The chemical problem at this site was how to cover a greasy patch while satisfying the polar groups around it. The target, a cytoplasmic protein from Sebaldella, presented a strand lying beside a helix, with nonpolar side chains between them and lysines and acidic residues along the margins. The binder was a nanobody of 126 residues. The structures were all modeled, so every effect on binding should be read as a prediction, not a measurement.

The target sequence was MNEIMYHEEKDYTIKAKGKNEEEVIGKIFTILKKTVTSDIEGIVIKLEPVNVYEISKKTEEYTETFLWFFMPRKKQEIEIELKIVVSVKYVKI

The starting nanobody was QVQLVESGGGLVQAGGSLRLSCAVSGRTFSTYAMGWFRQAPGKEREFVATIGGSGDFELYADSVKGRFTISRDTAKNMVFLQMNSLKIEDTALYYCAVGRGSVIPLRPSGGAIAYWGQGTQVTVSS

In silico complex, binder last:
């Protein structure tokens, strides 16, 4: 009998931006999952992040100029870059 | 009907810069991920960079990180690749691609890319 399950360890560096840290990190992991699934030739059985490294985090605050005349509002944009090492188990088809 | 037209390729000395452009016509792809791939003679087509539909994320191949920057102009339906500190090993035919959704597969096989351009040649000399 031959083993038909393959195991790879891969890393991905993803940079994303959004309004707050929770949104940006959630987006990065959503993109990661979709990317890994489309990158594997086969059926993914298990995808497990084993290491997560913060490469950079940048925060910008600004006031919307158009709203300055009526109701000026402070806005925030956060950009985070993560390196994520994933363990992927899959079956080739 | 849908066409992707790359431009900006050419001959450049090592250490130089080029900016590639990809104009998309026939349809709007504002929610689709787009990207760049390249193929050197005798090698497989390889991933270079990808950008989200609204420019909300970027992902680069390790070999180009820090040297190349992908960007897009959604209003003009264009995507760009700024290539700095070019090396001889960057010599390749560069292709623009549109994915089938919010991400692009990094190793596209079996028609996982919705549209490909015809390619623009980048040649880096010593």
């Amino acid at each position: 009998m031959n083993e038909i399950m393959y195991h790879e360890e891969k890393d991905y560096t993803i940079k994303a931006k959004g309004k707050n840290e929770e949104e940006v990190i959630g987006k990065i992991f959503t993109i990661l999952k979709k990317t890994v699934t489309s990158d594997i030739e086969g059926i993914v059985i298990k995808l497990e992040p084993v290491n997560v490294y913060e490469i950079s985090k940048k925060t910008e605050e600004y006031t919307e100029t158009f709203l300055w005349f009526f109701m000026p509002r402070k806005k925030q944009e956060i950009e985070i870059e993560l390196k994520i090492v994933v363990s992927v188990k899959y079956v080739k088809i | 009907q849908v066409q992707l037209v790359e431009s900006g390729g050419g001959l450049v000395q090592a250490g130089g810069s080029l900016r590639l452009s990809c104009a998309v016509s026939g349809r709007t792809f504002s929610t689709y991920a787009m990207g760049w791939f390249r193929q050197a003679p005798g090698k497989e087509r390889e991933f270079v960079a990808t950008i989200g539909g609204s420019g909300d994320f970027e992902l680069y191949a390790d070999s180009v990180k820090g040297r190349f920057t992908i960007s897009r102009d959604t209003a003009k339906n264009m995507v760009f690749l700024q290539m700095n500190s070019l090396k001889i090993e960057d010599t390749a035919l560069y292709y623009c691609a549109v994915g089938r959704g919010s991400v692009i597969p990094l190793r596209p096989s079996g028609g996982a890319i919705a549209y490909w351009g015809q390619g623009t040649q980048v040649t880096v000399s010593s």

Residues were numbered sequentially along each chain, not by an antibody scheme. At the start, the binder's CDR2 ran along the target strand, making backbone hydrogen bonds with K15 and K17, while its CDR3 lay against the target helix and the neighboring D39. Each new design was made from the best design so far and compared with it.

The first design combined A33N/D56I/P105G. The binder's A33 had made no steady contact, its D56 had paired backbones with target K17 and formed a salt bridge with K27, and its P105 had rested on target S38. Binding was predicted to weaken greatly, and the starting design stayed. No reliable complex emerged. Losing a charge pair or loosening CDR3 could have contributed, but the three substitutions could not be separated.

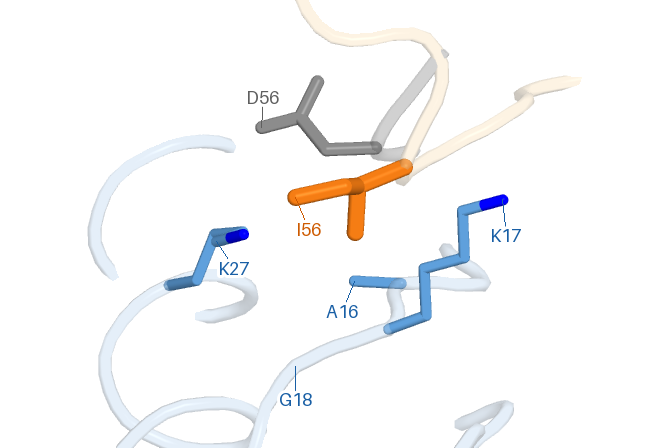
D56I overlaid on the starting pose near target A16, K17, G18 and K27, with the old side chain gray, the new one orange and target residues blue. The close-ups each come from a single predicted structure, whose polar contacts are dashed; the text follows the consensus of the predictions, so the two can differ.

L106F changed a CDR3 leucine that had packed against target Y12 and T35. This substitution was expected to reduce affinity and was set aside. The phenylalanine kept Y12, gave up T35, and met D39 through packing and a backbone hydrogen bond. A large nonpolar ring may have been a poor neighbor for that acidic residue.

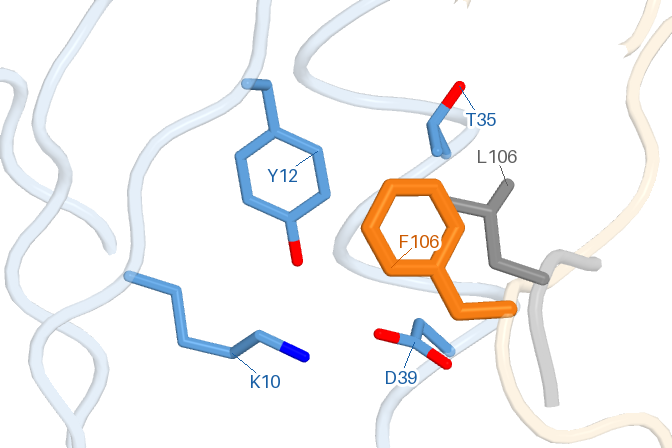
L106F with target K10, Y12, T35 and D39.

D56E lengthened the binder aspartate that had engaged target K17 and K27. Predicted binding hardly moved, so aspartate stayed. The glutamate only grazed target K15, A16 and K17, and the K27 salt bridge was gone. Apparently that bridge was not indispensable, although the contacts did not explain why the loss cost so little.

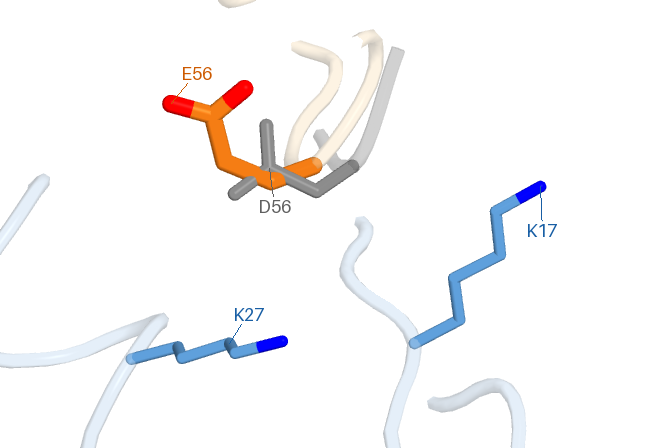
D56E beside target K17 and K27.

Next came E58D/L106H/G110S. The binder's E58 had held target K15 by a backbone hydrogen bond and a salt bridge, L106 had touched target Y12 and T35, and G110 had had no regular partner. Together the substitutions were expected to enhance affinity, and this became the best design so far. D58 kept both links to K15 and also packed against it. H106 stayed on Y12 and made a backbone hydrogen bond to target D39, while S110 hydrogen-bonded to the backbone of target S38. Elsewhere, the binder's K65 gained a salt bridge with target E81, and its P105 and R107 settled against D39. A better polar fit around the end of the helix was a plausible reason, though no single substitution could claim the credit.

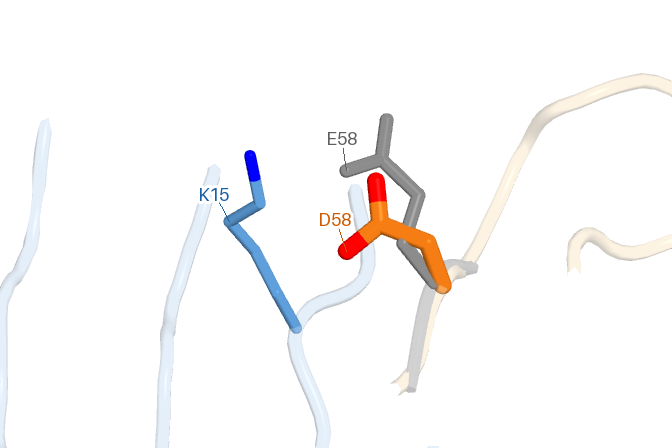
E58D beside target K15.

D56Y/F57I/R107K altered both loops. The binder's D56 had engaged target K17 and K27, and F57 had packed on A16 and I31. Its R107 had hydrogen-bonded to the backbone of target S38 and D39 and lain against D39 and E41. The prediction was for much weaker binding, and the design was dropped. It could not be placed on the target with confidence. An acid, an aromatic ring and a guanidinium group had disappeared at once, leaving the cause open.

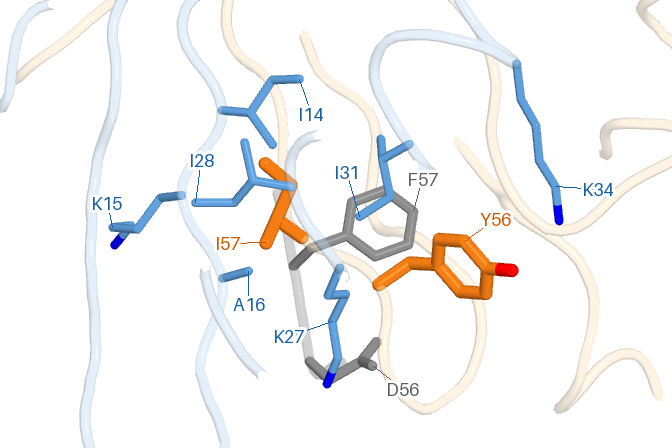
D56Y and F57I overlaid on the earlier pose among target I14, K15, A16, K27, I28, I31 and K34.

R107S removed that same arginine, with its contacts to target S38, D39 and E41. Affinity was expected to stay about the same, and arginine was retained. Serine merely brushed S38 and D39, and the contacts along CDR3 were redistributed. The binder's I104 picked up target K34 and S38, and H106 reached T35, while S102 and V103 let go of K34 and P105 left S38. The loop seemed able to trade one set of contacts for another.

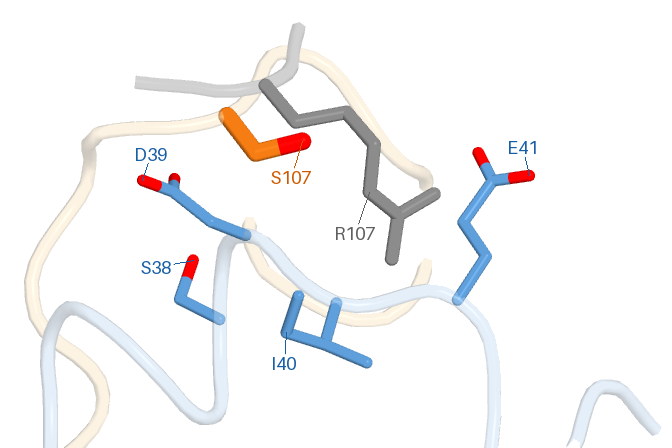
R107S with target S38, D39, I40 and E41.

F57I was then made alone, replacing the ring that had covered target A16 and I31. It was predicted to weaken binding severely and was not kept. Again no credible pose was found, so this substitution by itself could have accounted for the earlier result with D56Y/F57I/R107K. Isoleucine is nonpolar, but its short, branched side chain probably could not span the surface between strand and helix.

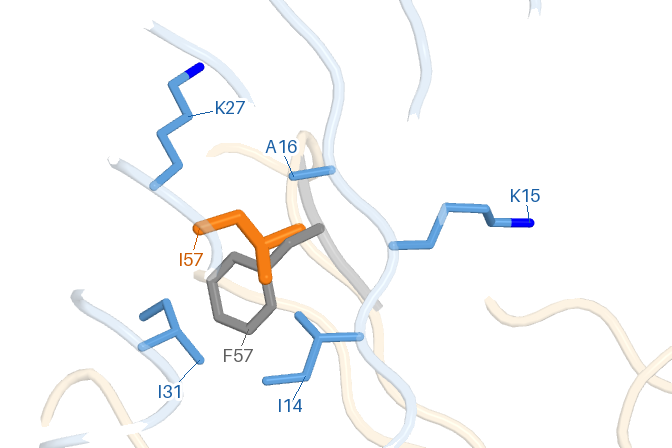
F57I near target I14, K15, A16, K27 and I31.

In F57Y/D58E/A114Q, the binder's F57 had been on target A16 and I31, D58 had been bonded to and packed against K15, and A114 had lacked a steady contact. Reduced affinity was expected, and the best design so far stood. Tyrosine still covered A16 and I31, while Q114 found no partner. E58 kept the backbone bond and salt bridge to K15 but not the packing, and the bridge from binder K65 to target E81 was lost. The longer acid or the added hydroxyl might have been responsible, but neither was isolated.

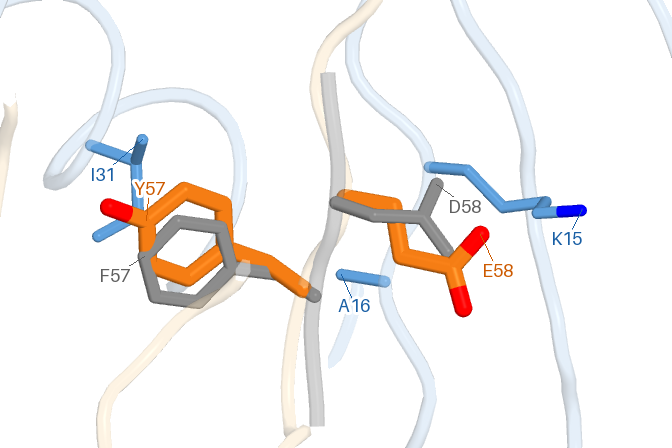
D58E and F57Y with target K15, A16 and I31.

F57M put a flexible chain in place of the ring on target A16 and I31. Binding was predicted to weaken drastically, so phenylalanine remained. The model offered no dependable arrangement of the two proteins. With both methionine and isoleucine faring so poorly, hydrophobicity alone seemed insufficient, and a broad, flat surface looked important.

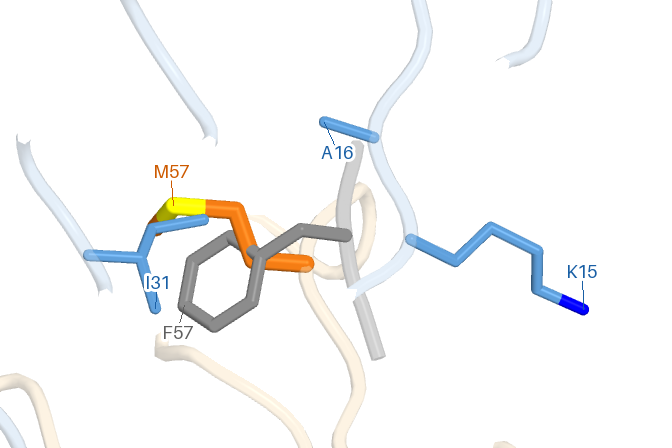
F57M near target K15, A16 and I31.

F57W exchanged the same ring, still on target A16 and I31, for an indole. This was predicted to strengthen binding, and the tryptophan was carried forward. Its partners were the same two residues. The likely gain was fuller coverage of the existing patch, since the tiny side chain of an alanine leaves room for a wide aromatic face.

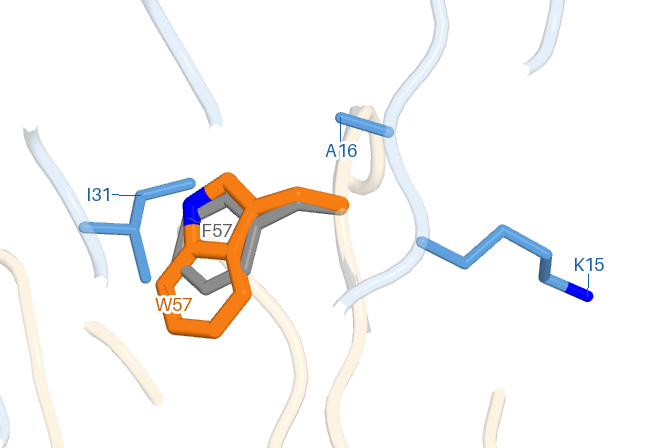
F57W with target K15, A16 and I31.

P105Y replaced the CDR3 proline that had packed against target S38 and D39. A large reduction in affinity was expected, and proline stayed. Tyrosine made only glancing contact with S38. The binder also lost the backbone hydrogen bond from H106 to target D39 and the bond from S110 to S38. Proline restricts the backbone, and it had probably helped hold its neighbors in position.

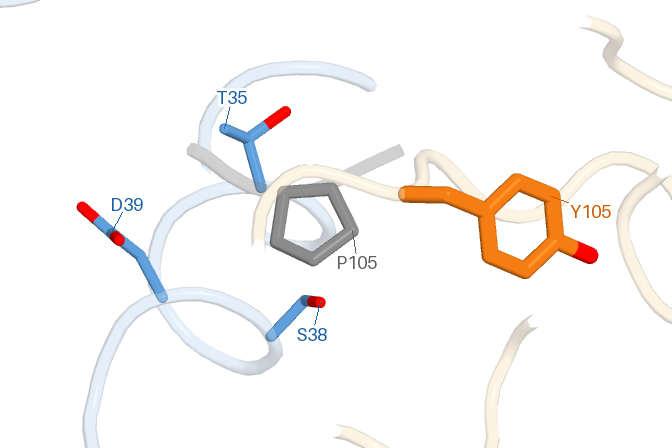
P105Y near target T35, S38 and D39.

L59F changed a CDR2 leucine whose partner had been target I14. The substitution was predicted to weaken binding sharply and was discarded. Yet the phenylalanine touched more of the target, reaching Y12, T13, I14 and T35, while the binder's R107 lost its hydrogen bond to the S38 backbone. A rigid ring may have crowded the space between strand and helix. A longer list of contacts was no guarantee of a better fit.

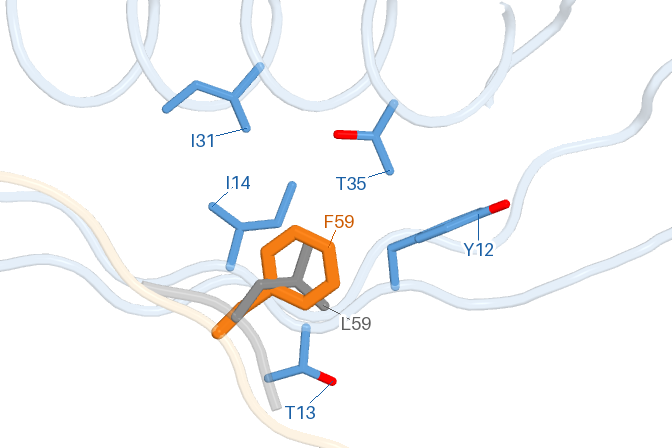
L59F among target Y12, T13, I14, I31 and T35.

G55D/D58G/S102M followed. The binder's G55 had just brushed target K17, and S102 had hydrogen-bonded to K34. D58 had paired backbones with target K15 and packed against it, though by now without a salt bridge. Affinity was expected to fall steeply, and none of the three was kept. D55 and M102 had no steady partners, and G58 retained only the backbone bond. The binder's L59 and Y60 gained contacts along the target strand, but K65 lost its bridge to E81 and R107 lost hydrogen bonds to S38 and D39. The strand contacts apparently could not repay the polar losses, whichever substitution caused them.

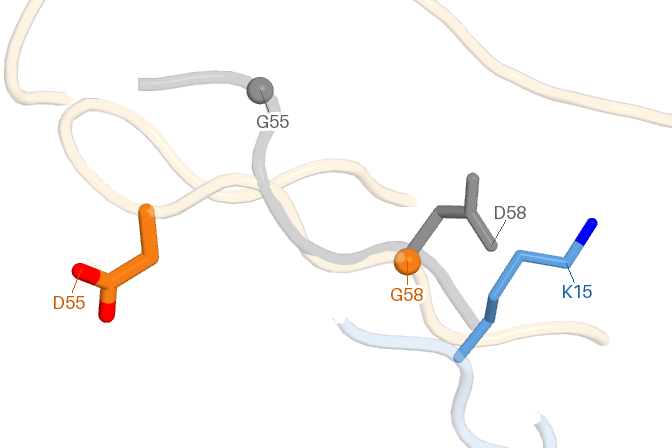
D58G and G55D with target K15.

I104N made a polar residue of a CDR3 isoleucine that had scarcely touched target T35. Predicted binding weakened greatly, and isoleucine was retained. No trustworthy pose remained. So faint a contact did not explain this result; the isoleucine may instead have supported the shape of its own loop.

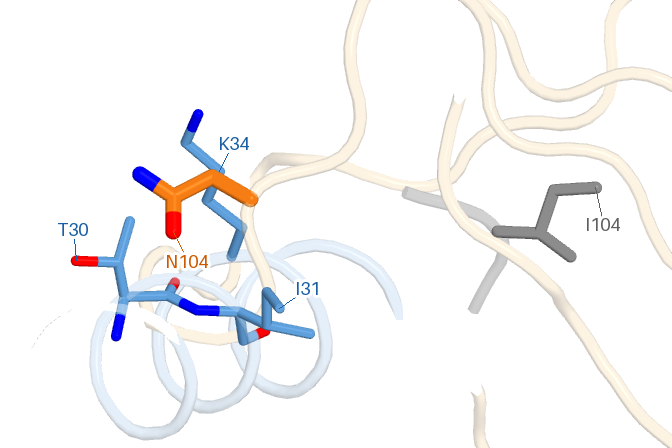
I104N overlaid on the earlier pose near target T30, I31 and K34.

G55L added a side chain where the binder's glycine had only skimmed target K17. It was expected to reduce affinity substantially and was left behind. Leucine did no more than skim K17 either, but the pose shifted and the binder's R107 lost its bond to the target S38 backbone. Glycine may have allowed a turn in CDR2 that other residues adopt less easily.

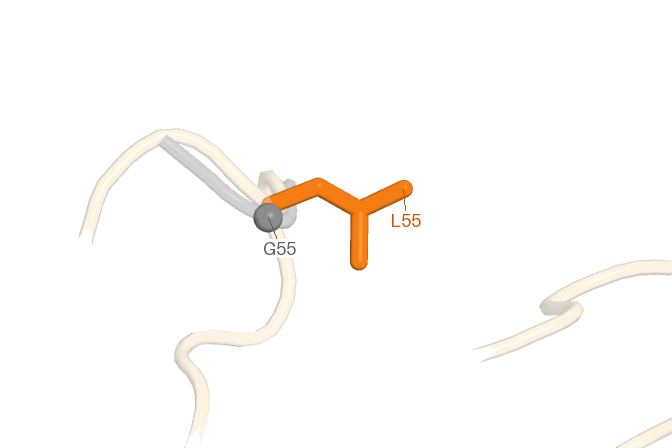
G55L, with no target residue close enough to be drawn.

S110D placed an acid where the binder's serine had hydrogen-bonded to the backbone of target S38. Weaker binding was predicted, so serine stayed. The aspartate had no lasting contact. The binder's R107 also lost its hydrogen bonds to S38 and D39 and sat close to the like-charged target K10. A carboxylate cannot donate a hydrogen bond as a hydroxyl can, and it may also have been unwelcome near target D39.

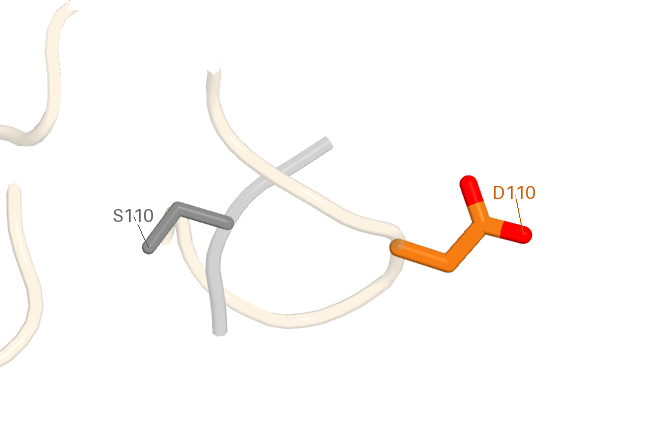
S110D with the earlier binder overlaid on the new pose, and no target residue close enough to be drawn.

W57S swapped the indole on target A16 and I31 for a small polar side chain. It was predicted to weaken binding profoundly, and tryptophan remained. The model could not settle on a bound position. This fitted the pattern at binder position 57, where only aromatic residues had supported a confident complex.

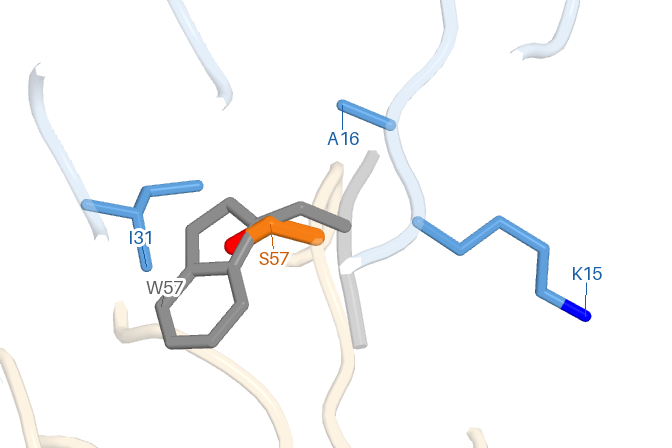
W57S near target K15, A16 and I31.

L59M revisited the binder leucine on target I14. Affinity was expected to be enhanced, making this the best design so far. Methionine kept I14 and extended to T35 on the target helix. Phenylalanine had reached T35 too, so the contact alone was not the explanation. More likely, a slender, flexible chain could bridge the gap without disturbing its surroundings.

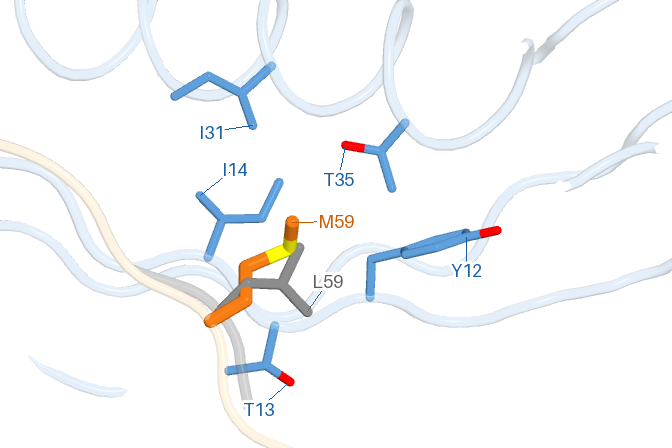
L59M among target Y12, T13, I14, I31 and T35.

D58T removed the charge from the binder residue that had paired backbones with target K15 and packed against it. Predicted binding was essentially unchanged, and aspartate stayed. Threonine preserved the backbone bond but lost the packing, while the binder's M59 gained a contact with target Y12. The main-chain pairing seemed to matter more here than the negative charge.

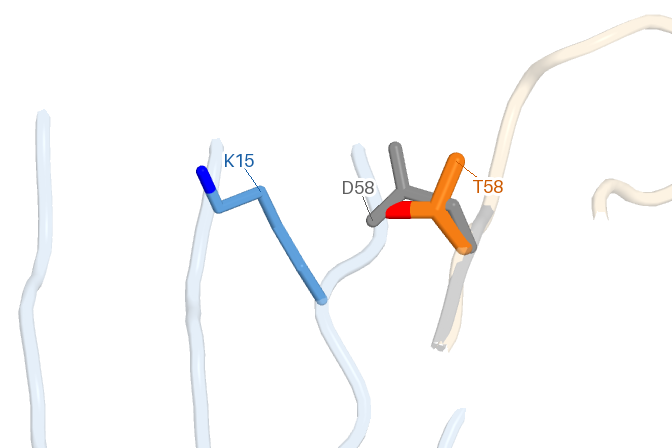
D58T beside target K15.

The best design overall carried F57W/E58D/L59M/L106H/G110S. It had a confidently modeled interface and was predicted to bind far more strongly than the starting nanobody.

Its sequence was QVQLVESGGGLVQAGGSLRLSCAVSGRTFSTYAMGWFRQAPGKEREFVATIGGSGDWDMYADSVKGRFTISRDTAKNMVFLQMNSLKIEDTALYYCAVGRGSVIPHRPSSGAIAYWGQGTQVTVSS

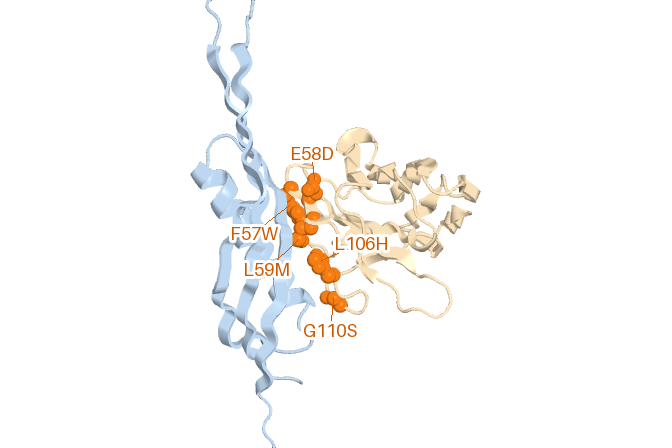
The whole final complex, with the target pale blue, the binder pale orange and the side chains that differ from the start shown as orange spheres.

What the predictions favored, above all, was a large aromatic residue at binder position 57, preferably tryptophan, over target A16 and I31. Beside it they favored a flexible nonpolar chain at 59, with methionine bridging target I14 and T35. Binder positions 56 and 58 paired backbones with target K17 and K15 and allowed some latitude, with aspartate or glutamate at 56 and aspartate or threonine at 58. In CDR3, the preferred arrangement kept P105 against target S38 and D39, H106 against Y12 and D39, and a serine hydroxyl at 110 for the S38 backbone, although histidine's own contribution was never isolated. R107 proved replaceable by serine.

The predictions disfavored nonaromatic residues at binder position 57, phenylalanine at 59 or 106, tyrosine at 105 and aspartate at 110. They also favored leaving the binder's G55 and I104 alone, since residues that hardly touched the target may still have shaped the loops that did.